# Tuning a Minibinder Against YbeY

The target is endoribonuclease YbeY from Synergistota, or possibly one domain of it. The site is mostly helical, with adjoining loops, and mixes charged side chains with nonpolar and aromatic ones.

Target sequence: MMKVLTEVTDASQEVLPGGIIERIPGALGSVAEEAFLTLCPGWDRTGEILLSVSFIDEEEMSRLNGRYMGEDYPTDVLSFPIHASDGVFSCPPDLPECLLGDIMICPAKVLENASEAGHSPLRELSLVLVHGLLHLFGWDHETEKKRLEMWEVQKRYRDRVECYLASGGEAGAKAQQERMDQ

Starting binder, 74 residues: GVSAEEVVEALKELLEILEEMDDSDSEAVRKAIKEIEESGEVSERAKRLIRYLKKYYGFLLPEEKREVIEKALQ

Structure prediction before any mutation:
């Protein structure tokens, strides 16, 4: 059986809703598995998929955004894919594990964007998480067909992540998804 | 360059797409349009909203309108 392992760390000092950090691995694991199997249907289903989500403060995000994007202000999310380049996701199918990469989130900017956009913080965080995940799979491209697919996937995954995070995010939600697969 | 009217037209197309899909981000699009229409220009506040909308939803626009959005941020 394939496993998705999501490591979450929080160095942001921002107050996040109680339990949200603990629920992120479950929320992202389900959608990451689906996305990966869609892109890599020949993958050995006994392998592991690994990714990290790190919450960082504005100072650290500004440094990262400056280093990697040339912009001296903090942004809400940066993604660092390992197997995606020039919009192509290519993970060798015989690897025992696939390191997707890292998602770095500045929750202060997420909250600011939520307020400006008229979103709840939970909805905005869900959008940001899914956007970061899709970029680990190289979804930032080019043809109109790929863009329409990206929108459908982004919306569907965002809604699932938001539902999971809002519901307390435990075995009940995962069990429901597994029964639907039967 | 691009005019404020061209930017509003691109944002209205994005609004139509998001409203048809019942996406709550349509409110952010309305805010950007209102900001431009009230100020008569693509203000710095409008640019912050447009940058956000481009990042998360800009790919929904046809290429011509995406180029308008890109130019508005330059």
């Amino acid at each position: 059986m394939m496993k998705v392992l999501t490591e979450v760390t929080d160095a942001s000092q921002e107050v996040l809703p109680g339990g949200i950090i603990e629920r992120i691995p479950g929320a992202l694991g389900s959608v990451a598995e689906e996305a990966f199997l869609t892109l890599c249907p020949g993958w050995d289903r006994t392998g592991e998929i690994l990714l990290s989500v790190s919450f960082i403060d504005e100072e650290e995000m500004s440094r990262l955004n400056g280093r990697y994007m040339g912009e001296d202000y903090p942004t809400d999310v940066l993604s660092f894919p390992i197997h995606a380049s020039d919009g192509v996701f290519s993970c060798p199918p015989d690897l025992p594990e696939c390191l997707l990469g890292d998602i770095m989130i500045c929750p202060a900017k997420v909250l600011e964007n939520a307020s400006e956009a008229g979103h709840s913080p939970l909805r905005e965080l869900s959008l940001v998480l899914v956007h970061g995940l899709l970029h680990l799979f190289g979804w930032d491209h080019e043809t109109e067909k790929k863009r329409l697919e990206m929108w459908e996937v982004q919306k569907r995954y965002r809604d699932r992540v938001e539902c999971y995070l809002a519901s307390g995010g435990e075995a009940g939600a995962k069990a429901q998804q597994e029964r639907m697969d039967q | 360059g691009v005019s404020a009217e061209e930017v509003v037209e691109a944002l209205k197309e994005l609004l139509e797409i998001l409203e048809e899909m019942d996406d709550s981000d349509s409110e952010a699009v309305r805010k950007a349009i209102k900001e431009i229409e009230e100020s008569g220009e693509v203000s710095e506040r409008a640019k912050r909203l447009i940058r956000y909308l481009k990042k998360y939803y800009g790919f929904l626009l046809p290429e011509e309108k995406r180029e308008v959005i890109e130019k508005a941020l330059q």

All structures and binding outcomes here come from calculations on modelled complexes, not from measurements. Each variant makes one swap in the baseline, the best design so far, and is compared with it.

## Lys55Thr

Problem: Lys55, on binder helix 3, forms a salt bridge with target Asp76, hydrogen-bonds to the Val77 backbone and rests against His131. What does threonine do here?

Solution: Computed binding goes down. Thr55 only grazes His131 and is probably too short to reach the polar partners. A new salt bridge from binder Arg45 to target Glu116 does not make up the difference.

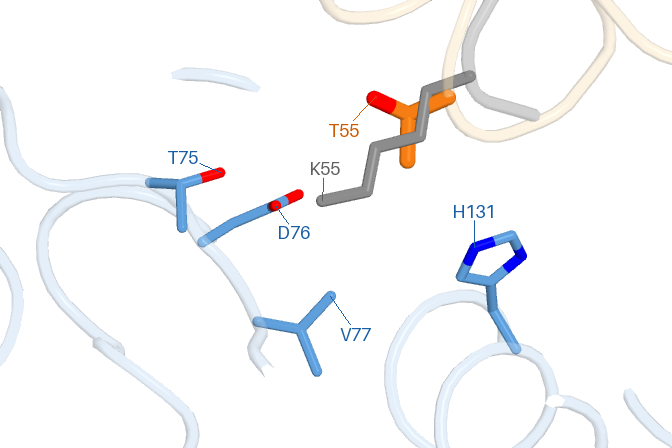
Lys55Thr near target Asp76, Val77 and His131, with the old side chain gray, the new one orange and target residues blue. Here and below, any dashes link polar atoms that lie close in one sampled model; the description keeps to bonds found in a majority of the models.

## Asp23Glu

Problem: Asp23, in a binder loop, forms salt bridges with target Arg123 and Arg158. Does a longer acid change anything?

Solution: Predicted binding stays about level, and the baseline stands. Glu23 keeps both bridges, which suggests that the flexible arginines accommodate the extra length.

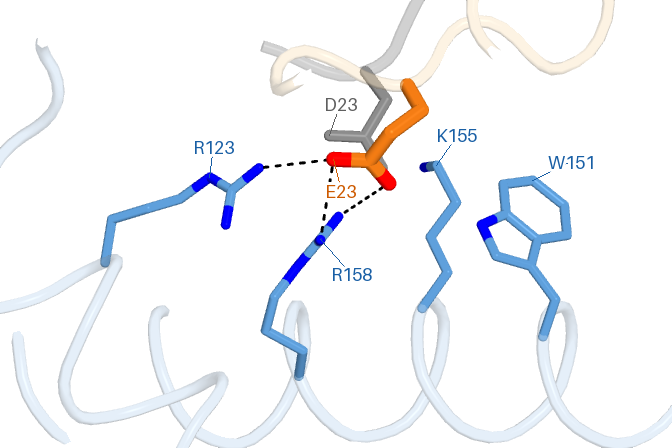
Asp23Glu with target Arg123, Trp151, Lys155 and Arg158.

## Lys55His

Problem: Binder Lys55 reaches target Asp76, Val77 and His131. How does histidine compare?

Solution: The swap is disfavored by the calculation. No reliable pose emerges, but a shorter, mostly neutral ring is plausibly a poorer partner for Asp76.

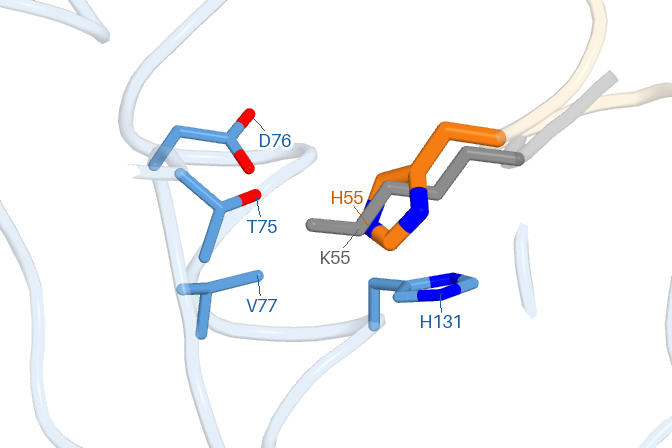
Lys55His with target Thr75, Asp76, Val77 and His131.

## Tyr56Ser

Problem: Tyr56, on binder helix 3, lies against target Asp76, Leu127, Val128 and His131. It hydrogen-bonds to Asp76 and, through its backbone, to Gln154. What happens with serine, which also has a hydroxyl?

Solution: Computed binding goes down sharply. The variant's placement is uncertain, though removing the ring probably leaves a largely nonpolar pocket empty.

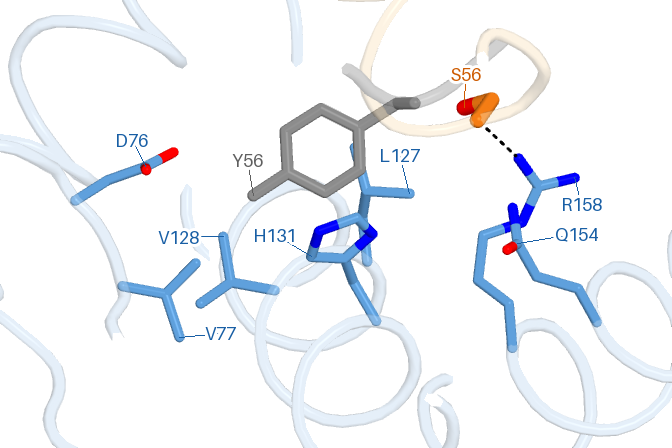
Tyr56Ser with target Asp76, Leu127, Val128 and His131.

## Asp23Asn

Problem: Binder Asp23 pairs with target Arg123 and Arg158. What follows from asparagine, similar in shape but neutral?

Solution: This swap is predicted to impair binding severely. Lost charge is a tempting explanation, but there is no trustworthy pose to support it.

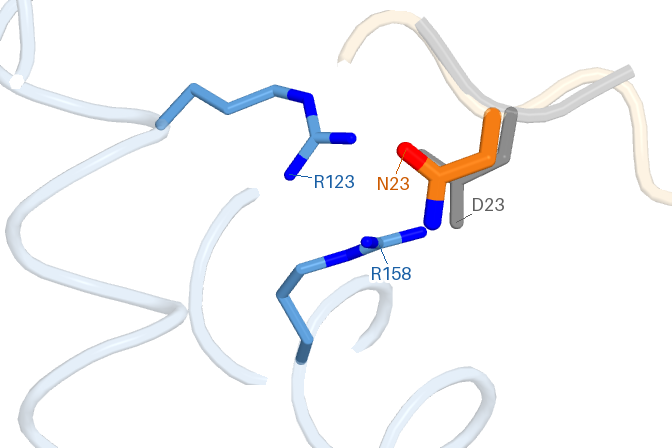
Asp23Asn laid onto the earlier design's pose, with target Arg123 and Arg158.

## Lys55Val

Problem: Binder Lys55 combines polar bonds to target Asp76 and Val77 with contact to His131. How does nonpolar valine fare?

Solution: The calculation disfavors it. Val55 still sits against His131 but loses the polar bonds. Together with threonine and histidine, this suggests that lysine's reach and charge matter.

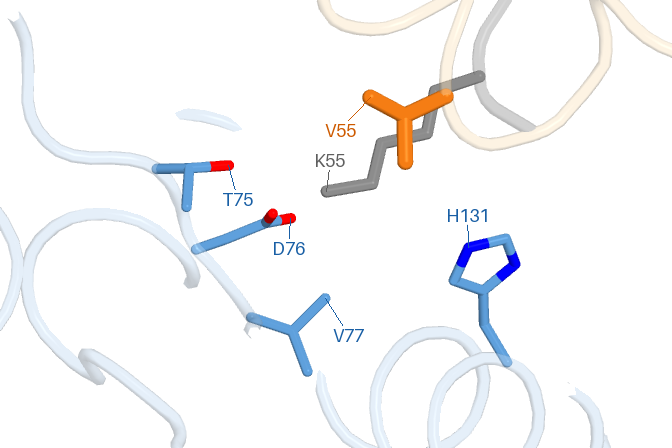
Lys55Val with target Asp76, Val77 and His131.

## Asp23Leu

Problem: What if leucine replaces binder Asp23, the partner of target Arg123 and Arg158?

Solution: Computed binding hardly moves, so aspartate stays. Leu23 holds no consistent target contact. Binder Glu27 and Lys31 gain contacts along target Ser115 to Ala117, perhaps compensating, although binder Arg48 loses its bridge to Glu116. Since leucine is also neutral, charge loss alone cannot explain the asparagine result.

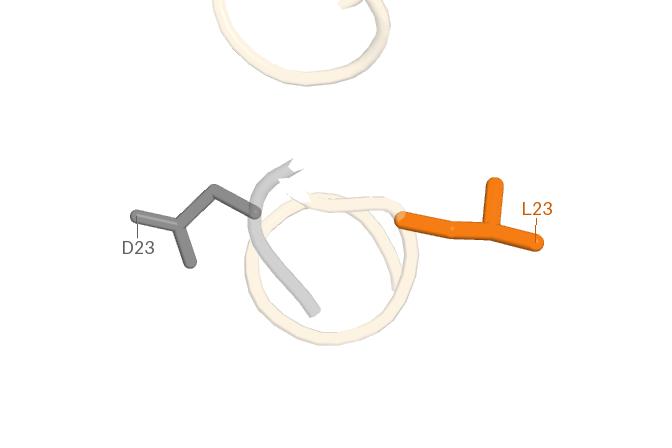
Asp23Leu with the old binder laid onto the new pose, and no target residue near enough to draw.

## Asp25Tyr

Problem: Asp25, on binder helix 2, touches target His119 and hydrogen-bonds to it. What does tyrosine do beside that ring?

Solution: It is predicted to impair binding. The geometry is unresolved, so added bulk or the loss of an acid near the target's arginines are only possible causes.

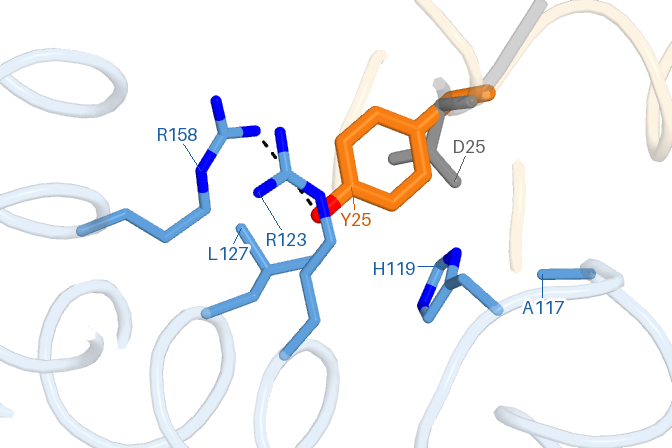
Asp25Tyr with target His119, Arg123 and Arg158.

## Ser24Gln

Problem: Ser24, on binder helix 2, hydrogen-bonds to target Arg123. How does the longer glutamine compare?

Solution: The calculation has no clear preference, and serine remains. Gln24 leans on Arg123 in place of the hydrogen bond, apparently an even trade.

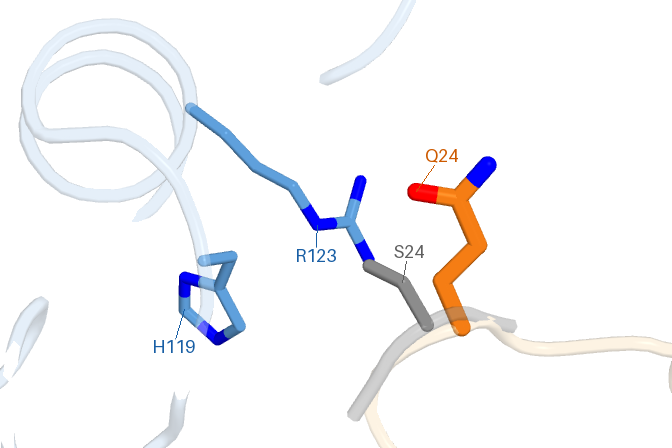
Ser24Gln with target His119 and Arg123.

## Leu49Tyr

Problem: Leu49, on binder helix 3, rests against target Glu116. What is the effect of tyrosine?

Solution: The variant is strongly disfavored by the calculation and cannot be placed with confidence. The larger ring may crowd the target helix that carries Glu116.

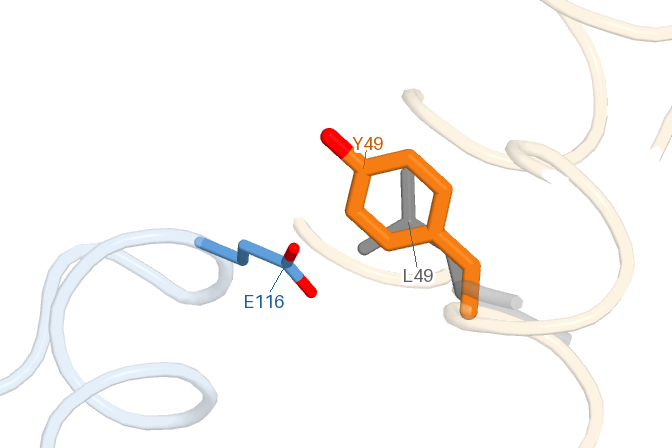
Leu49Tyr with target Glu116.

## Met21Leu

Problem: Met21, on binder helix 1, lies against target Trp151. What changes with branched leucine?

Solution: Computed binding goes up, and this variant becomes the baseline. Leu21 contacts both Leu148 and Trp151, while binder Asp23 gains a hydrogen bond to Trp151. Leucine's shape probably fits this nonpolar patch more closely.

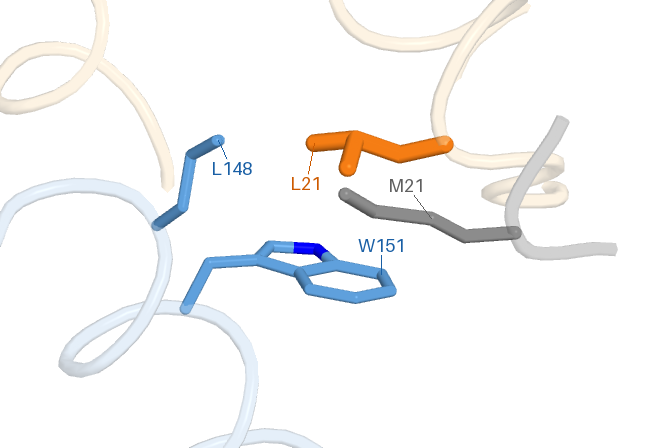
Met21Leu with target Leu148 and Trp151.

## Leu21Ser

Problem: Binder Leu21 now covers target Leu148 and Trp151. How does small, polar serine fare?

Solution: Predicted binding is about the same, and leucine is kept. Ser21 only brushes target Trp151 and Lys155, and binder Asp23 lets go of Trp151. Neighbours may compensate: binder Leu18 meets Trp151, and binder Asp22 forms salt bridges with target Arg123 and Arg158.

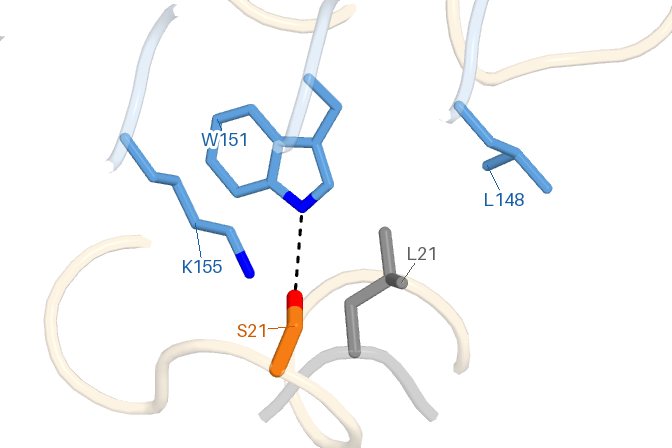
Leu21Ser with target Leu148, Trp151 and Lys155.

## Ser24Tyr

Problem: Binder Ser24 still hydrogen-bonds to target Arg123. What happens when tyrosine takes its place?

Solution: The swap is favored by the calculation and joins Met21Leu in the baseline. Tyr24 lies against target His119, Arg123 and Arg158, and binder Asp23 regains a salt bridge to Arg158. Aromatic rings pair well with arginine and histidine, which may explain the contrast with glutamine.

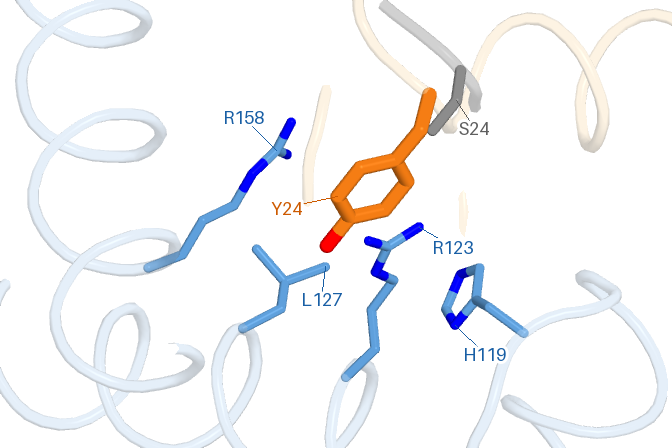
Ser24Tyr with target His119, Arg123, Leu127 and Arg158.

## Tyr56Trp

Problem: Binder Tyr56 sits among target Leu127, Val128 and His131 and hydrogen-bonds to Asp76. How does tryptophan compare?

Solution: Computed binding goes down steeply, with no dependable pose to inspect. Tryptophan lacks the hydroxyl and may be too wide. Given the serine result, the pocket seems matched to tyrosine's size.

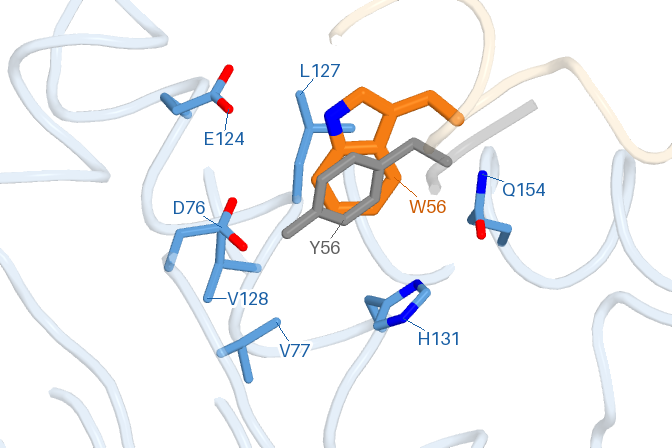
Tyr56Trp with target Asp76, Leu127, Val128 and His131.

## Arg48Tyr

Problem: In the baseline, Arg48 on binder helix 3 forms salt bridges with target Glu112 and Glu116 and lies along the latter. What does tyrosine do here?

Solution: The calculation disfavors it heavily. The binder adopts a different pose, in which Tyr48 only skims target Glu71. The positive charge probably helps position helix 3 on this acidic stretch.

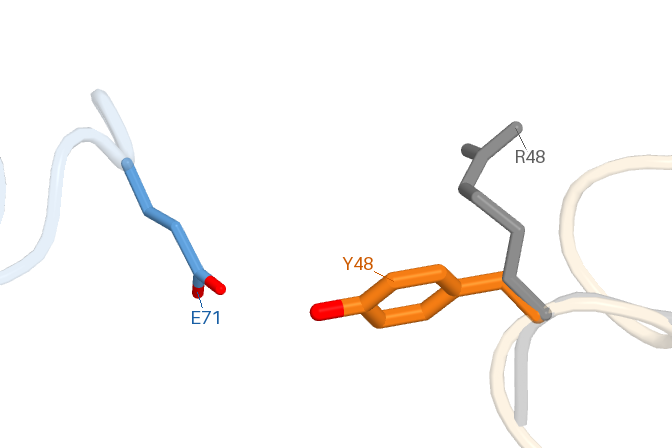
Arg48Tyr with target Glu71, the old binder laid onto the new pose.

## Leu60Glu

Problem: Leu60, on binder helix 3, touches target Trp151, with target Arg147 nearby. What comes of placing glutamate here?

Solution: It is predicted to impair binding greatly. Glu60 forms a salt bridge with Arg147, but leaves Trp151 and approaches the like charge of target Glu144. Among other shifts, binder Leu21 loses target Leu148 and binder Arg48 loses Glu112. Repulsion and lost packing likely outweigh the new bridge.

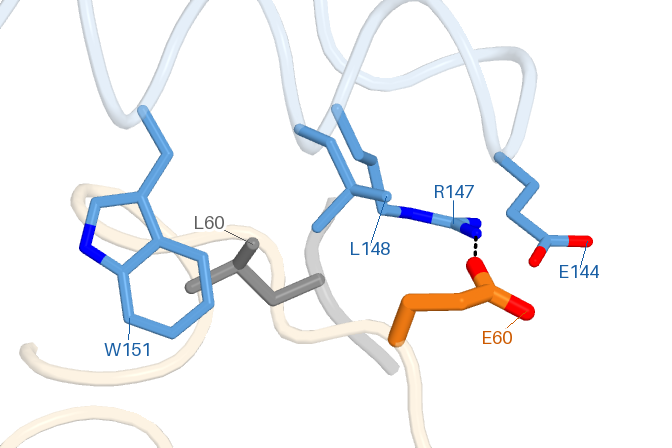
Leu60Glu with target Glu144, Arg147, Leu148 and Trp151.

## Tyr52Arg

Problem: Tyr52, on binder helix 3, contacts target Asn113, Ala117, Glu124 and Leu127, with hydrogen bonds to His119 and Glu124. How does arginine fare?

Solution: It is predicted to improve binding and is carried forward. Arg52 gives up Leu127 but keeps the other packing and the His119 bond, and now forms a salt bridge with Glu124. Its long chain seems to stand in for the ring while adding a complementary charge.

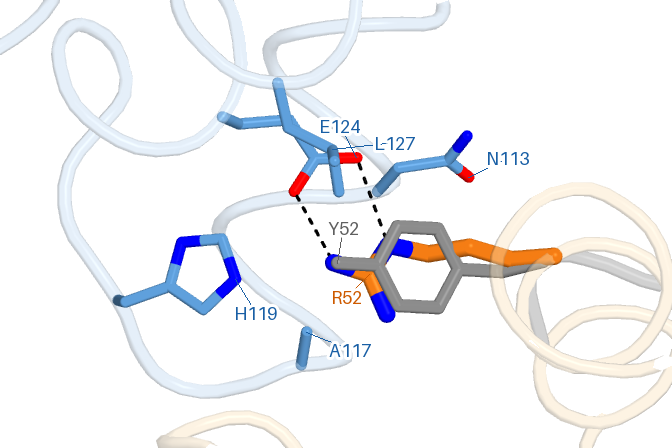
Tyr52Arg with target Asn113, Ala117, His119 and Glu124.

## Met21Leu + Ser24Tyr + Tyr52Arg

The best design overall carries these three swaps, and the calculation strongly favors it over the start.

Final sequence: GVSAEEVVEALKELLEILEELDDYDSEAVRKAIKEIEESGEVSERAKRLIRRLKKYYGFLLPEEKREVIEKALQ

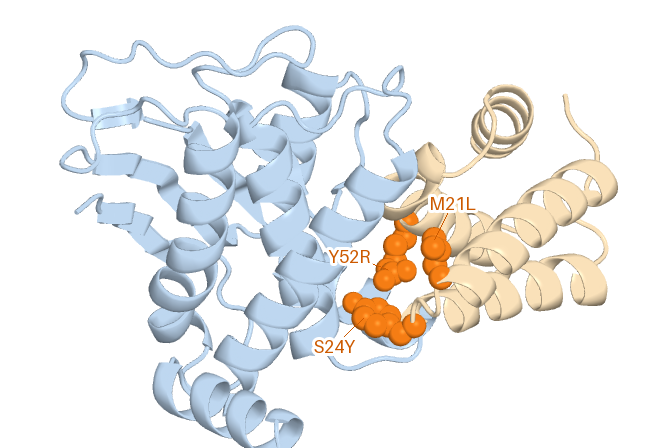
The whole final complex, with the target pale blue, the binder pale orange and the side chains changed by Met21Leu + Ser24Tyr + Tyr52Arg as orange spheres.

## What this target wants from a binder

Binder helix 3 carries most of the modelled interface. There the predictions favor long, positive side chains facing the target's acids: Arg48 at Glu112 and Glu116, Arg52 at Glu124, and Lys55 at Asp76. They also favor keeping binder Tyr56 in its pocket and Leu49 against target Glu116.

Around target Trp151, the predictions favor leucine at binder positions 21 and 60, although 21 also tolerates serine. Tyrosine at binder position 24 suits the cluster of target His119, Arg123 and Arg158. Position 23 accepts aspartate, glutamate or leucine, while asparagine is disfavored for reasons the contacts leave open.

The predictions argue against shortening binder Lys55, shrinking or enlarging Tyr56, and placing tyrosine at 25, 48 or 49. They also disfavor glutamate at 60, where a new salt bridge comes with lost nonpolar contact and a like charge close by.